# Shaping a nanobody against ribosomal protein uL24

A lone phenylalanine supplies the only aromatic ring in a largely polar patch of strands and loops on the target, bacterial large ribosomal subunit protein uL24. Every structure and binding effect described here is computed, not measured.

Target sequence: MRIRSGDKVLVIAGKEKGKEGTVDRQLTKENRIVVEGVNFITRHVKPRPGVRQSGRIQQEAPIHISNVVLICNKCSKPMKPKIVFLETGARVRSCPKCQEVIDDAR

Starting nanobody: EVQLVESGGGLVQAGGSLRLFCAASGFTFGVVSMAWLRQAPGKRREWVAYINRNGGTNYADSVRDRFTISRDNAKNTVSLQMNSLKPEDTAIYFCAARGLDSSGGLRSGDNKYHWGQGTQVTVSS

A model of the two together, with the target as the first chain:
């Protein structure tokens, strides 16, 4: 899994190109992510039983993971992470530009 | 109860500046991401600026380098400094808060924005 909730990403394609944001959540089956502050839309949600919000709703729409790259939390450069194994056996992501581990070793 | 109250709107000449304010209450402000939206006459509501809880920002392309969003967590306010105003910036401007639950806390998986009543900004040529 290349991208996780909490990652900082740079949008590299489409109308949102050049924007940065934190990944809110993944839609793994669709290969899409919701990025805070990126790709805003207005939806109309009809009033229905059990629906707490209705009418004209503002939110971020998902974007495809191919339209983003990770920003390293250590060197702040856009990069494609590598998978490395710690001596503990844990799989973590590493930045190929600064060689730092970008995940918690838990 | 969540409340967002916008202020600071008015009439200004093209090239001028305005600063909008949003007073927030009814939730833990410091952990909520905030935004400014606007709706011009005859147009759909559109996103203007975004600020996360840590101060990270994004802007719509049409306002980049002219508008600055900021927050004051001690005062529970969000501001929008608008410089180099153009007639196309004329709109009602809304303060918005991201993903609150019924108690005013963050709701996991809910990225819907709630917005206030708005403040009118009119830019004359």
């Amino acid at each position: 899994m290349r991208i996780r909730s909490g990652d900082k990403v740079l949008v590299i394609a489409g109308k949102e190109k050049g924007k940065e944001g934190t990944v809110d959540r993944q839609l793994t089956k669709e290969n899409r992510i919701v990025v805070e502050g990126v790709n805003f839309i207005t939806r109309h949600v009809k009033p229905r039983p059990g629906v707490r919000q209705s009418g004209r709703i503002q939110q971020e729409a998902p974007i495809h993971i191919s339209n983003v790259v990770l920003i390293c939390n250590k060197c702040s450069k856009p990069m494609k992470p590598k998978i490395v194994f710690l001596e503990t056996g844990a799989r973590v992501r590493s930045c190929p530009k600064c060689q730092e581990v970008i995940d918690d070793a838990r | 109860e969540v409340q967002l109250v916008e202020s600071g709107g008015g009439l200004v000449q093209a090239g001028g500046s305005l600063r909008l304010f949003c007073a927030a209450s009814g939730f833990t402000f410091g952990v909520v991401s905030m935004a400014w939206l606007r709706q011009a006459p005859g147009k759909r509501r559109e996103w203007v600026a975004y600020i996360n809880r840590n101060g990270g920002t994004n802007y719509a392309d049409s306002v980049r380098d002219r508008f600055t969003i900021s927050r004051d967590n001690a005062k529970n306010t969000v501001s929008l400094q608008m410089n180099s105003l153009k007639p196309e910036d004329t709109a009602i401007y809304f303060c918005a808060a991201r993903g609150l639950d019924s108690s005013g806390g963050l709701r996991s998986g809910d990225n819907k924005y709630h917005w206030g009543q708005g403040t009118q900004v009119t830019v004359s040529s």

Numbering is sequential along each chain, not by an antibody scheme. Each mutant is compared with the parent sequence, the best design so far.

## Y to H at position 50, N to S at position 52

Q: What do two smaller side chains do in the binder's CDR2 loop?

A: They are predicted to be tolerated, but the parent sequence stays. H50 packs against target E36 and G37 as tyrosine does, without the hydrogen bond to E36, suggesting that bond is dispensable. Position 52 only grazes the target either way.

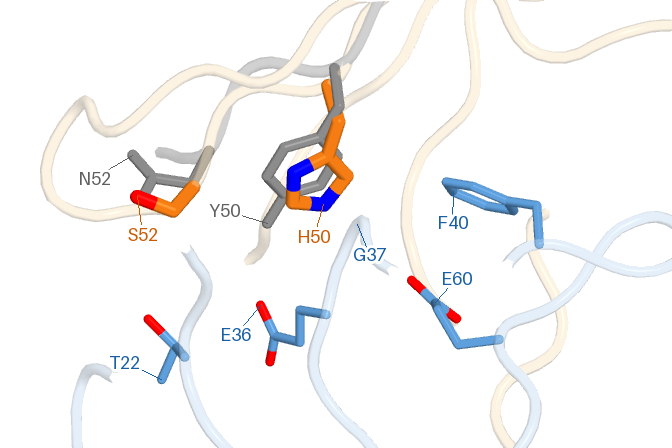
Changes at 50 and 52 near target T22, E36 and G37, with old side chains gray, new ones orange and target residues blue. The close-ups each come from a single predicted structure, whose polar contacts are dashed; the description keeps to bonds found in a majority of the models.

## Y to F at position 59, R to K at position 98

Q: How do conservative changes in CDR2 and CDR3 fare?

A: This mutant comes out behind in the prediction, with no reliable pose. Binder Y59 merely brushes target K19, whereas R98 forms salt bridges with target D24, E36 and E60. Lysine may not span that acidic cluster, though neither change is isolated.

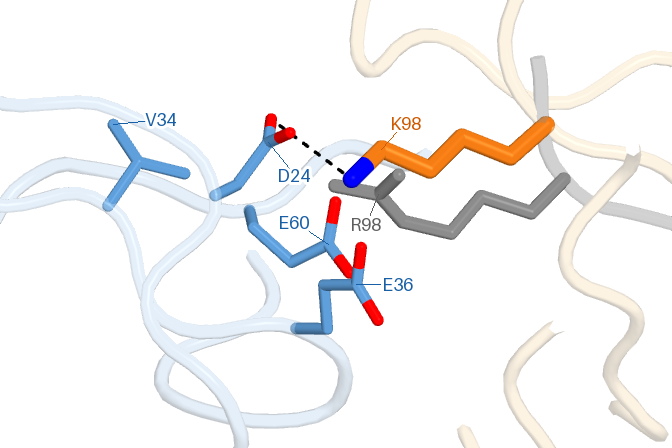
R to K at position 98, near target D24, E36 and E60.

## N to P at position 58

Q: Does proline suit this CDR2 position?

A: It is predicted to be damaging. Binder N58 hydrogen-bonds to the backbone of target E20 and G37. Proline cannot donate hydrogen bonds, which may explain why no convincing complex emerges.

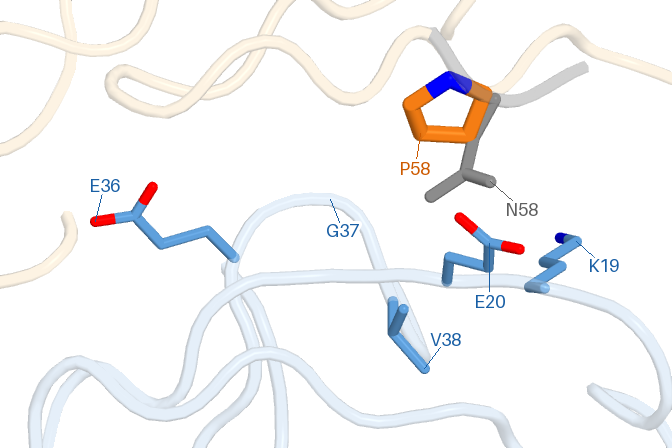
N to P at position 58, near target E20 and G37.

## Y to Q at position 113, H to Y at position 114

Q: What if CDR3's tyrosine moves one place along?

A: Binding is less likely, by the model, and the pose is uncertain. Binder Y113 lies against target F40 and Q58 through E60, hydrogen-bonding to E60 and pairing backbones with Q58. Binder H114 rests on target Q53. Either replacement could be responsible.

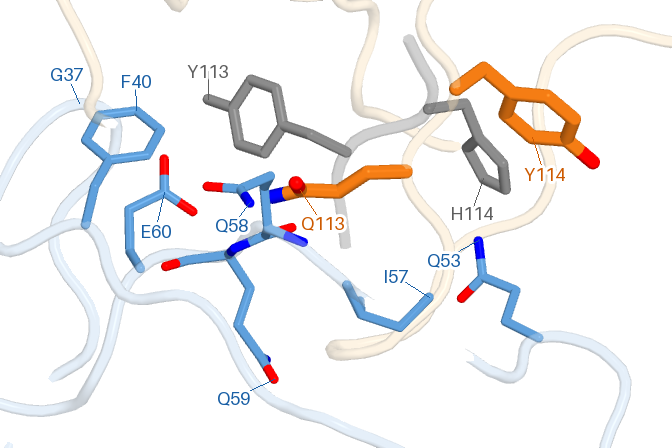
Changes at 113 and 114, laid onto the parent's pose near target F40, Q53 and E60.

## K to I at position 112, Y to M at position 113

Q: How does a hydrophobic pair do in CDR3?

A: The mutant is predicted to bind worse and cannot be placed confidently. Binder K112 touches target I57 but sits near the like-charged target R43. Any relief from removing that charge may be outweighed by losing tyrosine's contacts.

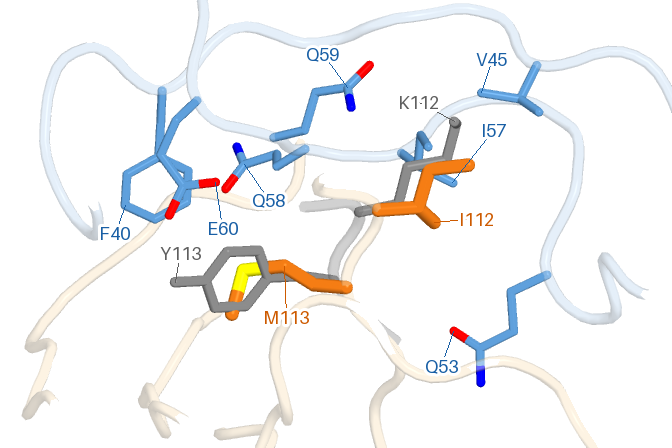
Changes at 112 and 113, near target F40, I57 and Q58.

## Y to N at position 113

Q: What does asparagine alone do here?

A: It comes out behind in the prediction, without a dependable pose. The small amide probably gives up the ring's packing against target F40 and Q58 and gains nothing in return.

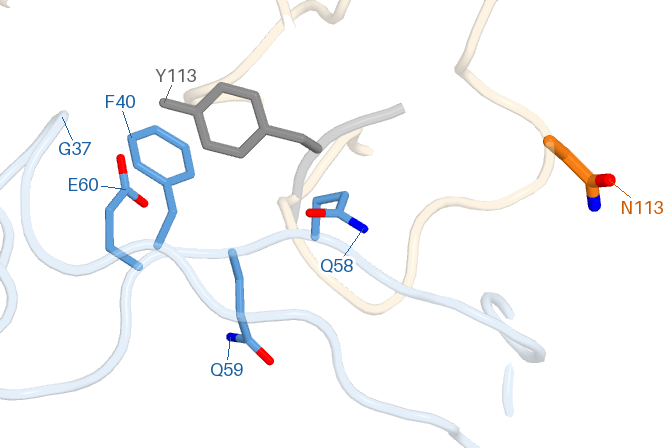
Y to N at position 113, laid onto the parent's pose near target F40 and Q58.

## S to T at position 102, H to T at position 114

Q: What follows from two threonines in CDR3?

A: They are predicted to be advantageous, and both join the parent sequence. Neither touches the target steadily, and H114's packing against target Q53 disappears. An unfavorable approach between binder R44 and target R56 also goes, but the contacts offer no clear explanation.

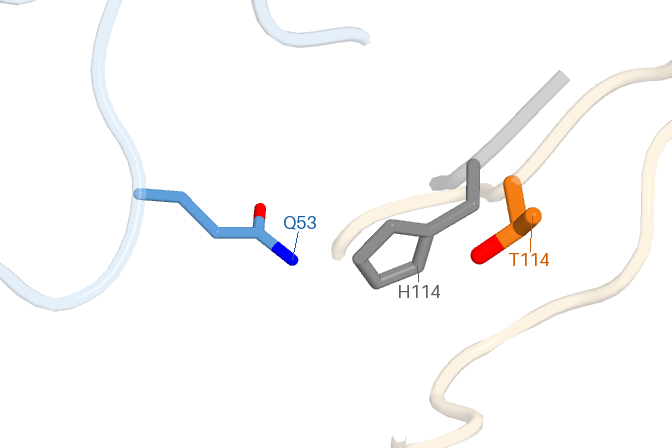
H to T at position 114, near target Q53.

## S to G at position 33, N to S at position 52

Q: How does trimming side chains in CDR1 and CDR2 turn out?

A: The mutant is predicted to bind better, and both changes are kept. Binder S33's hydrogen bond and N52's light contact with target E36 vanish, while binder R44 again nears target R56. These contacts do not explain the gain.

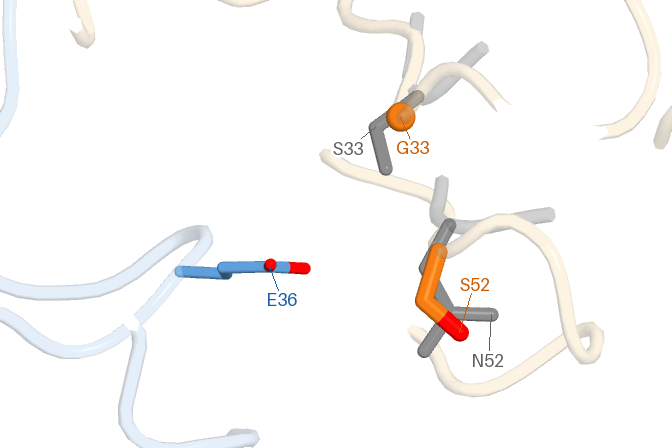
Changes at 33 and 52, near target E36.

## N to A at positions 58 and 111

Q: Can alanines replace asparagines in CDR2 and CDR3?

A: This is predicted to be severely damaging, leaving no trustworthy pose. Binder N58 bonds to the target backbone and touches target K19; N111 hydrogen-bonds to target R25, Q59 and E60. Methyl groups cannot make such bonds, so either loss could matter.

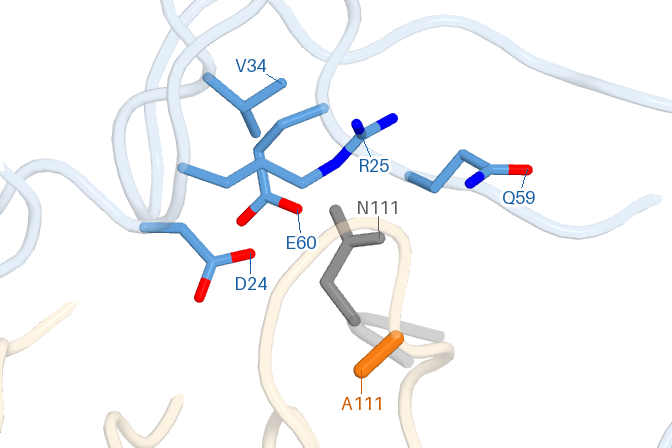
N to A at position 111, near target R25, Q59 and E60.

## N to R at position 58

Q: Does a long, charged hydrogen-bond donor fit here?

A: By the model, binding is far less likely, with no settled pose. Arginine probably overshoots the backbone of target E20 and G37 and may repel target K19. Together with proline's result, this suggests a need for asparagine's short amide.

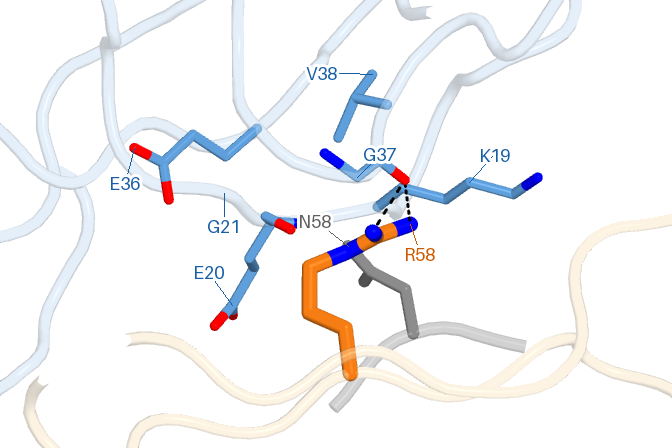
N to R at position 58, near target K19, E20 and G37.

## G to L at position 109

Q: What does added bulk do at this CDR3 position?

A: The prediction is essentially unchanged, and glycine stays. Both residues only skim target R25, so leucine apparently finds little to grip.

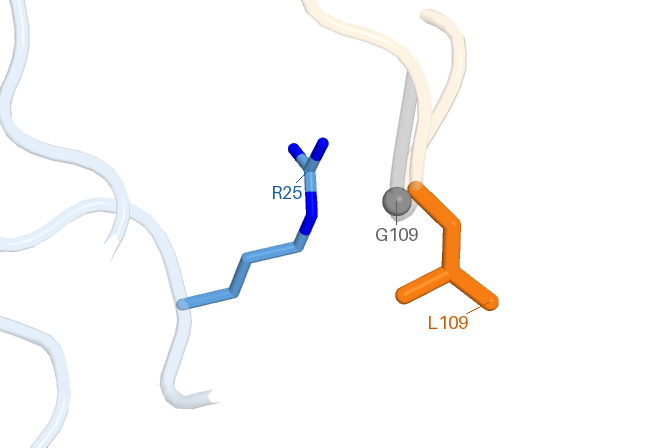
G to L at position 109, near target R25.

## Y to R at position 113

Q: How does arginine compare with this CDR3 tyrosine?

A: It comes out ahead in the prediction and is carried forward. R113 makes no steady contact, and the pose shifts. Binder L106 takes over packing against target F40 and backbone pairing with Q58, while binder S103's backbone bonds to target Q59. Binder R98 loses its salt bridge to target E36. Unlike the earlier replacements, arginine seems to favor another arrangement that compensates for the missing ring.

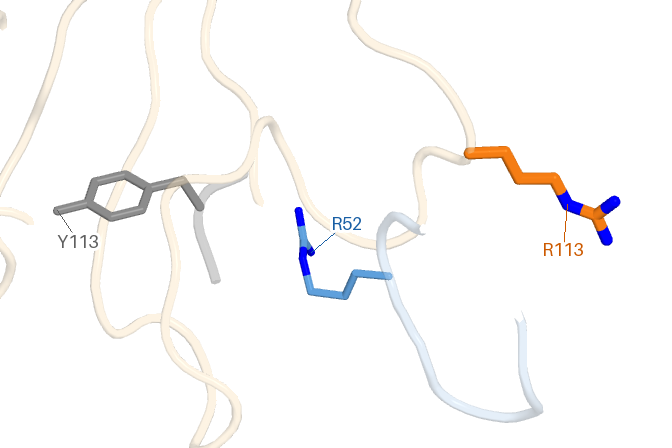
Y to R at position 113 near target R52, with the old binder laid onto the new pose.

## Y to L at position 50

Q: Can leucine stand in for this CDR2 ring?

A: The mutant is predicted to bind far worse, and its placement is uncertain. Binder Y50 now covers target F40 as well as E36 and G37, still hydrogen-bonding to E36. Histidine's tolerance in the earlier pose suggests that a flat ring matters more than hydrophobicity alone.

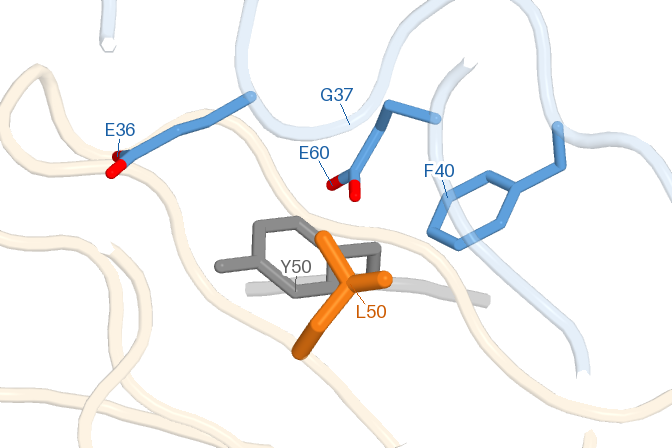
Y to L at position 50, near target E36, G37 and F40.

## R to I at position 107, S to G at position 108

Q: What happens when CDR3 exchanges two polar residues for nonpolar ones?

A: The pair is predicted to be advantageous and enters the parent sequence. I107 keeps arginine's contact with target Q53 but not I57; G108 keeps only the backbone bond to Q53. Binder R45, D101 and T102 gain hydrogen bonds to the target backbone at R56, Q53 and G50, respectively, perhaps because the loop seats better.

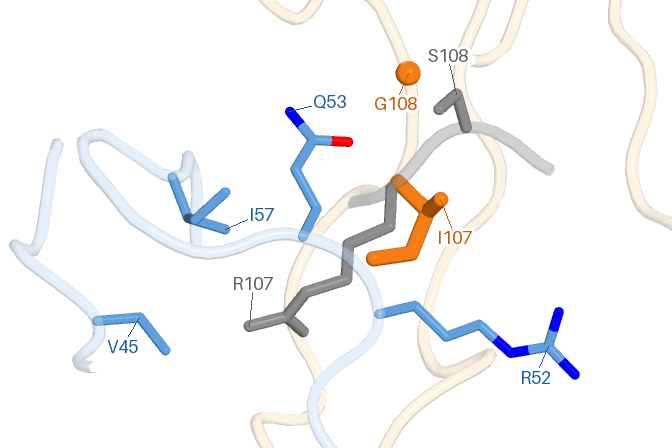
Changes at 107 and 108, near target Q53 and I57.

## G to H at position 105, D to T at position 110

Q: How do histidine and threonine fare nearby in CDR3?

A: They come out far behind in the prediction, with no reliable complex. Binder G105 skims target I57 through Q59, and D110 rests against target Q53. Histidine may crowd the strand, or threonine may disturb the loop; the effects cannot be separated.

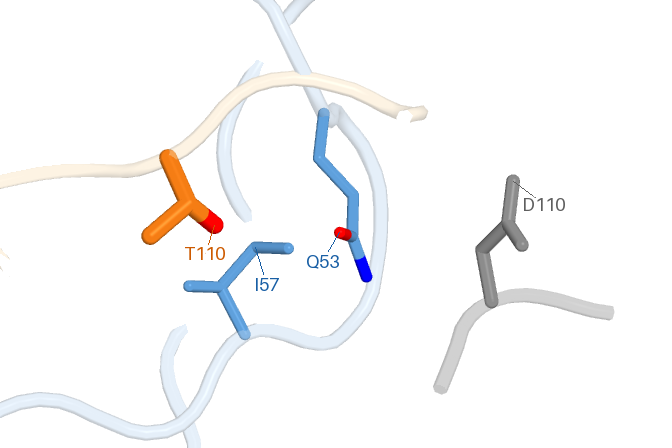
D to T at position 110, laid onto the parent's pose near target Q53 and I57.

## T to S at position 102

Q: What does restoring CDR3's original serine do?

A: It is predicted to be highly damaging. Binder T102 now packs against target G50 and hydrogen-bonds to its backbone, whereas serine only brushes G50 and V51. Binder D110 loses its packing against target Q53, and W115 its hydrogen bond there. Threonine's extra methyl group plausibly steadies the loop in this pose.

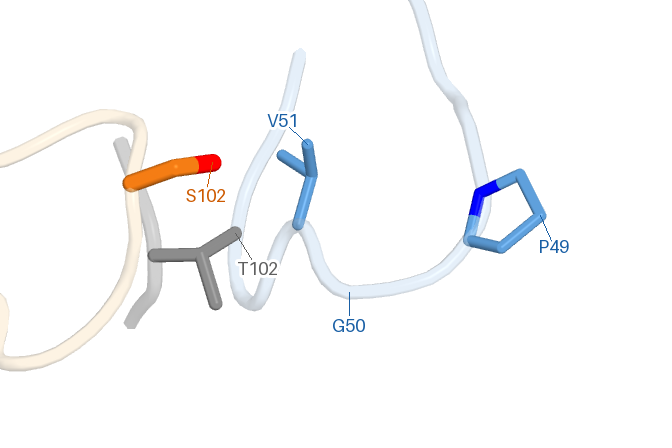
T to S at position 102, near target P49, G50 and V51.

## What this target wants

The best design comes out far ahead of the start in the prediction, with a confidently modelled interface. It carries G33, S52, T102, I107, G108, R113 and T114.

Final sequence: EVQLVESGGGLVQAGGSLRLFCAASGFTFGVVGMAWLRQAPGKRREWVAYISRNGGTNYADSVRDRFTISRDNAKNTVSLQMNSLKPEDTAIYFCAARGLDTSGGLIGGDNKRTWGQGTQVTVSS

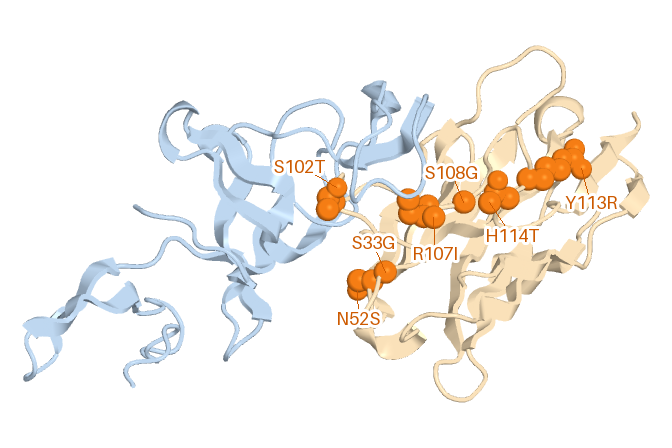
The final complex, with the target pale blue, the binder pale orange and changed side chains as orange spheres.

In CDR2, the predictions favor a flat ring at 50 against target E36, G37 and F40, and asparagine at 58 to reach the target backbone. Framework W47 also packs against F40.

In CDR3, they favor threonine at 102 against target G50, and arginine at 113, which apparently helps indirectly by letting the binder's hydrophobic L106 meet target F40 and Q58. The favored pose also pairs binder R98 with target D24 and E60, and gathers binder D101, I107, G108, D110 and framework W115 around target Q53.

The predictions argue against leucine at binder position 50, proline or arginine at 58, serine at 102 in the final pose, and asparagine at 113. Changes at 98, 105, 110 and 111 warrant caution, though that evidence comes only from paired changes.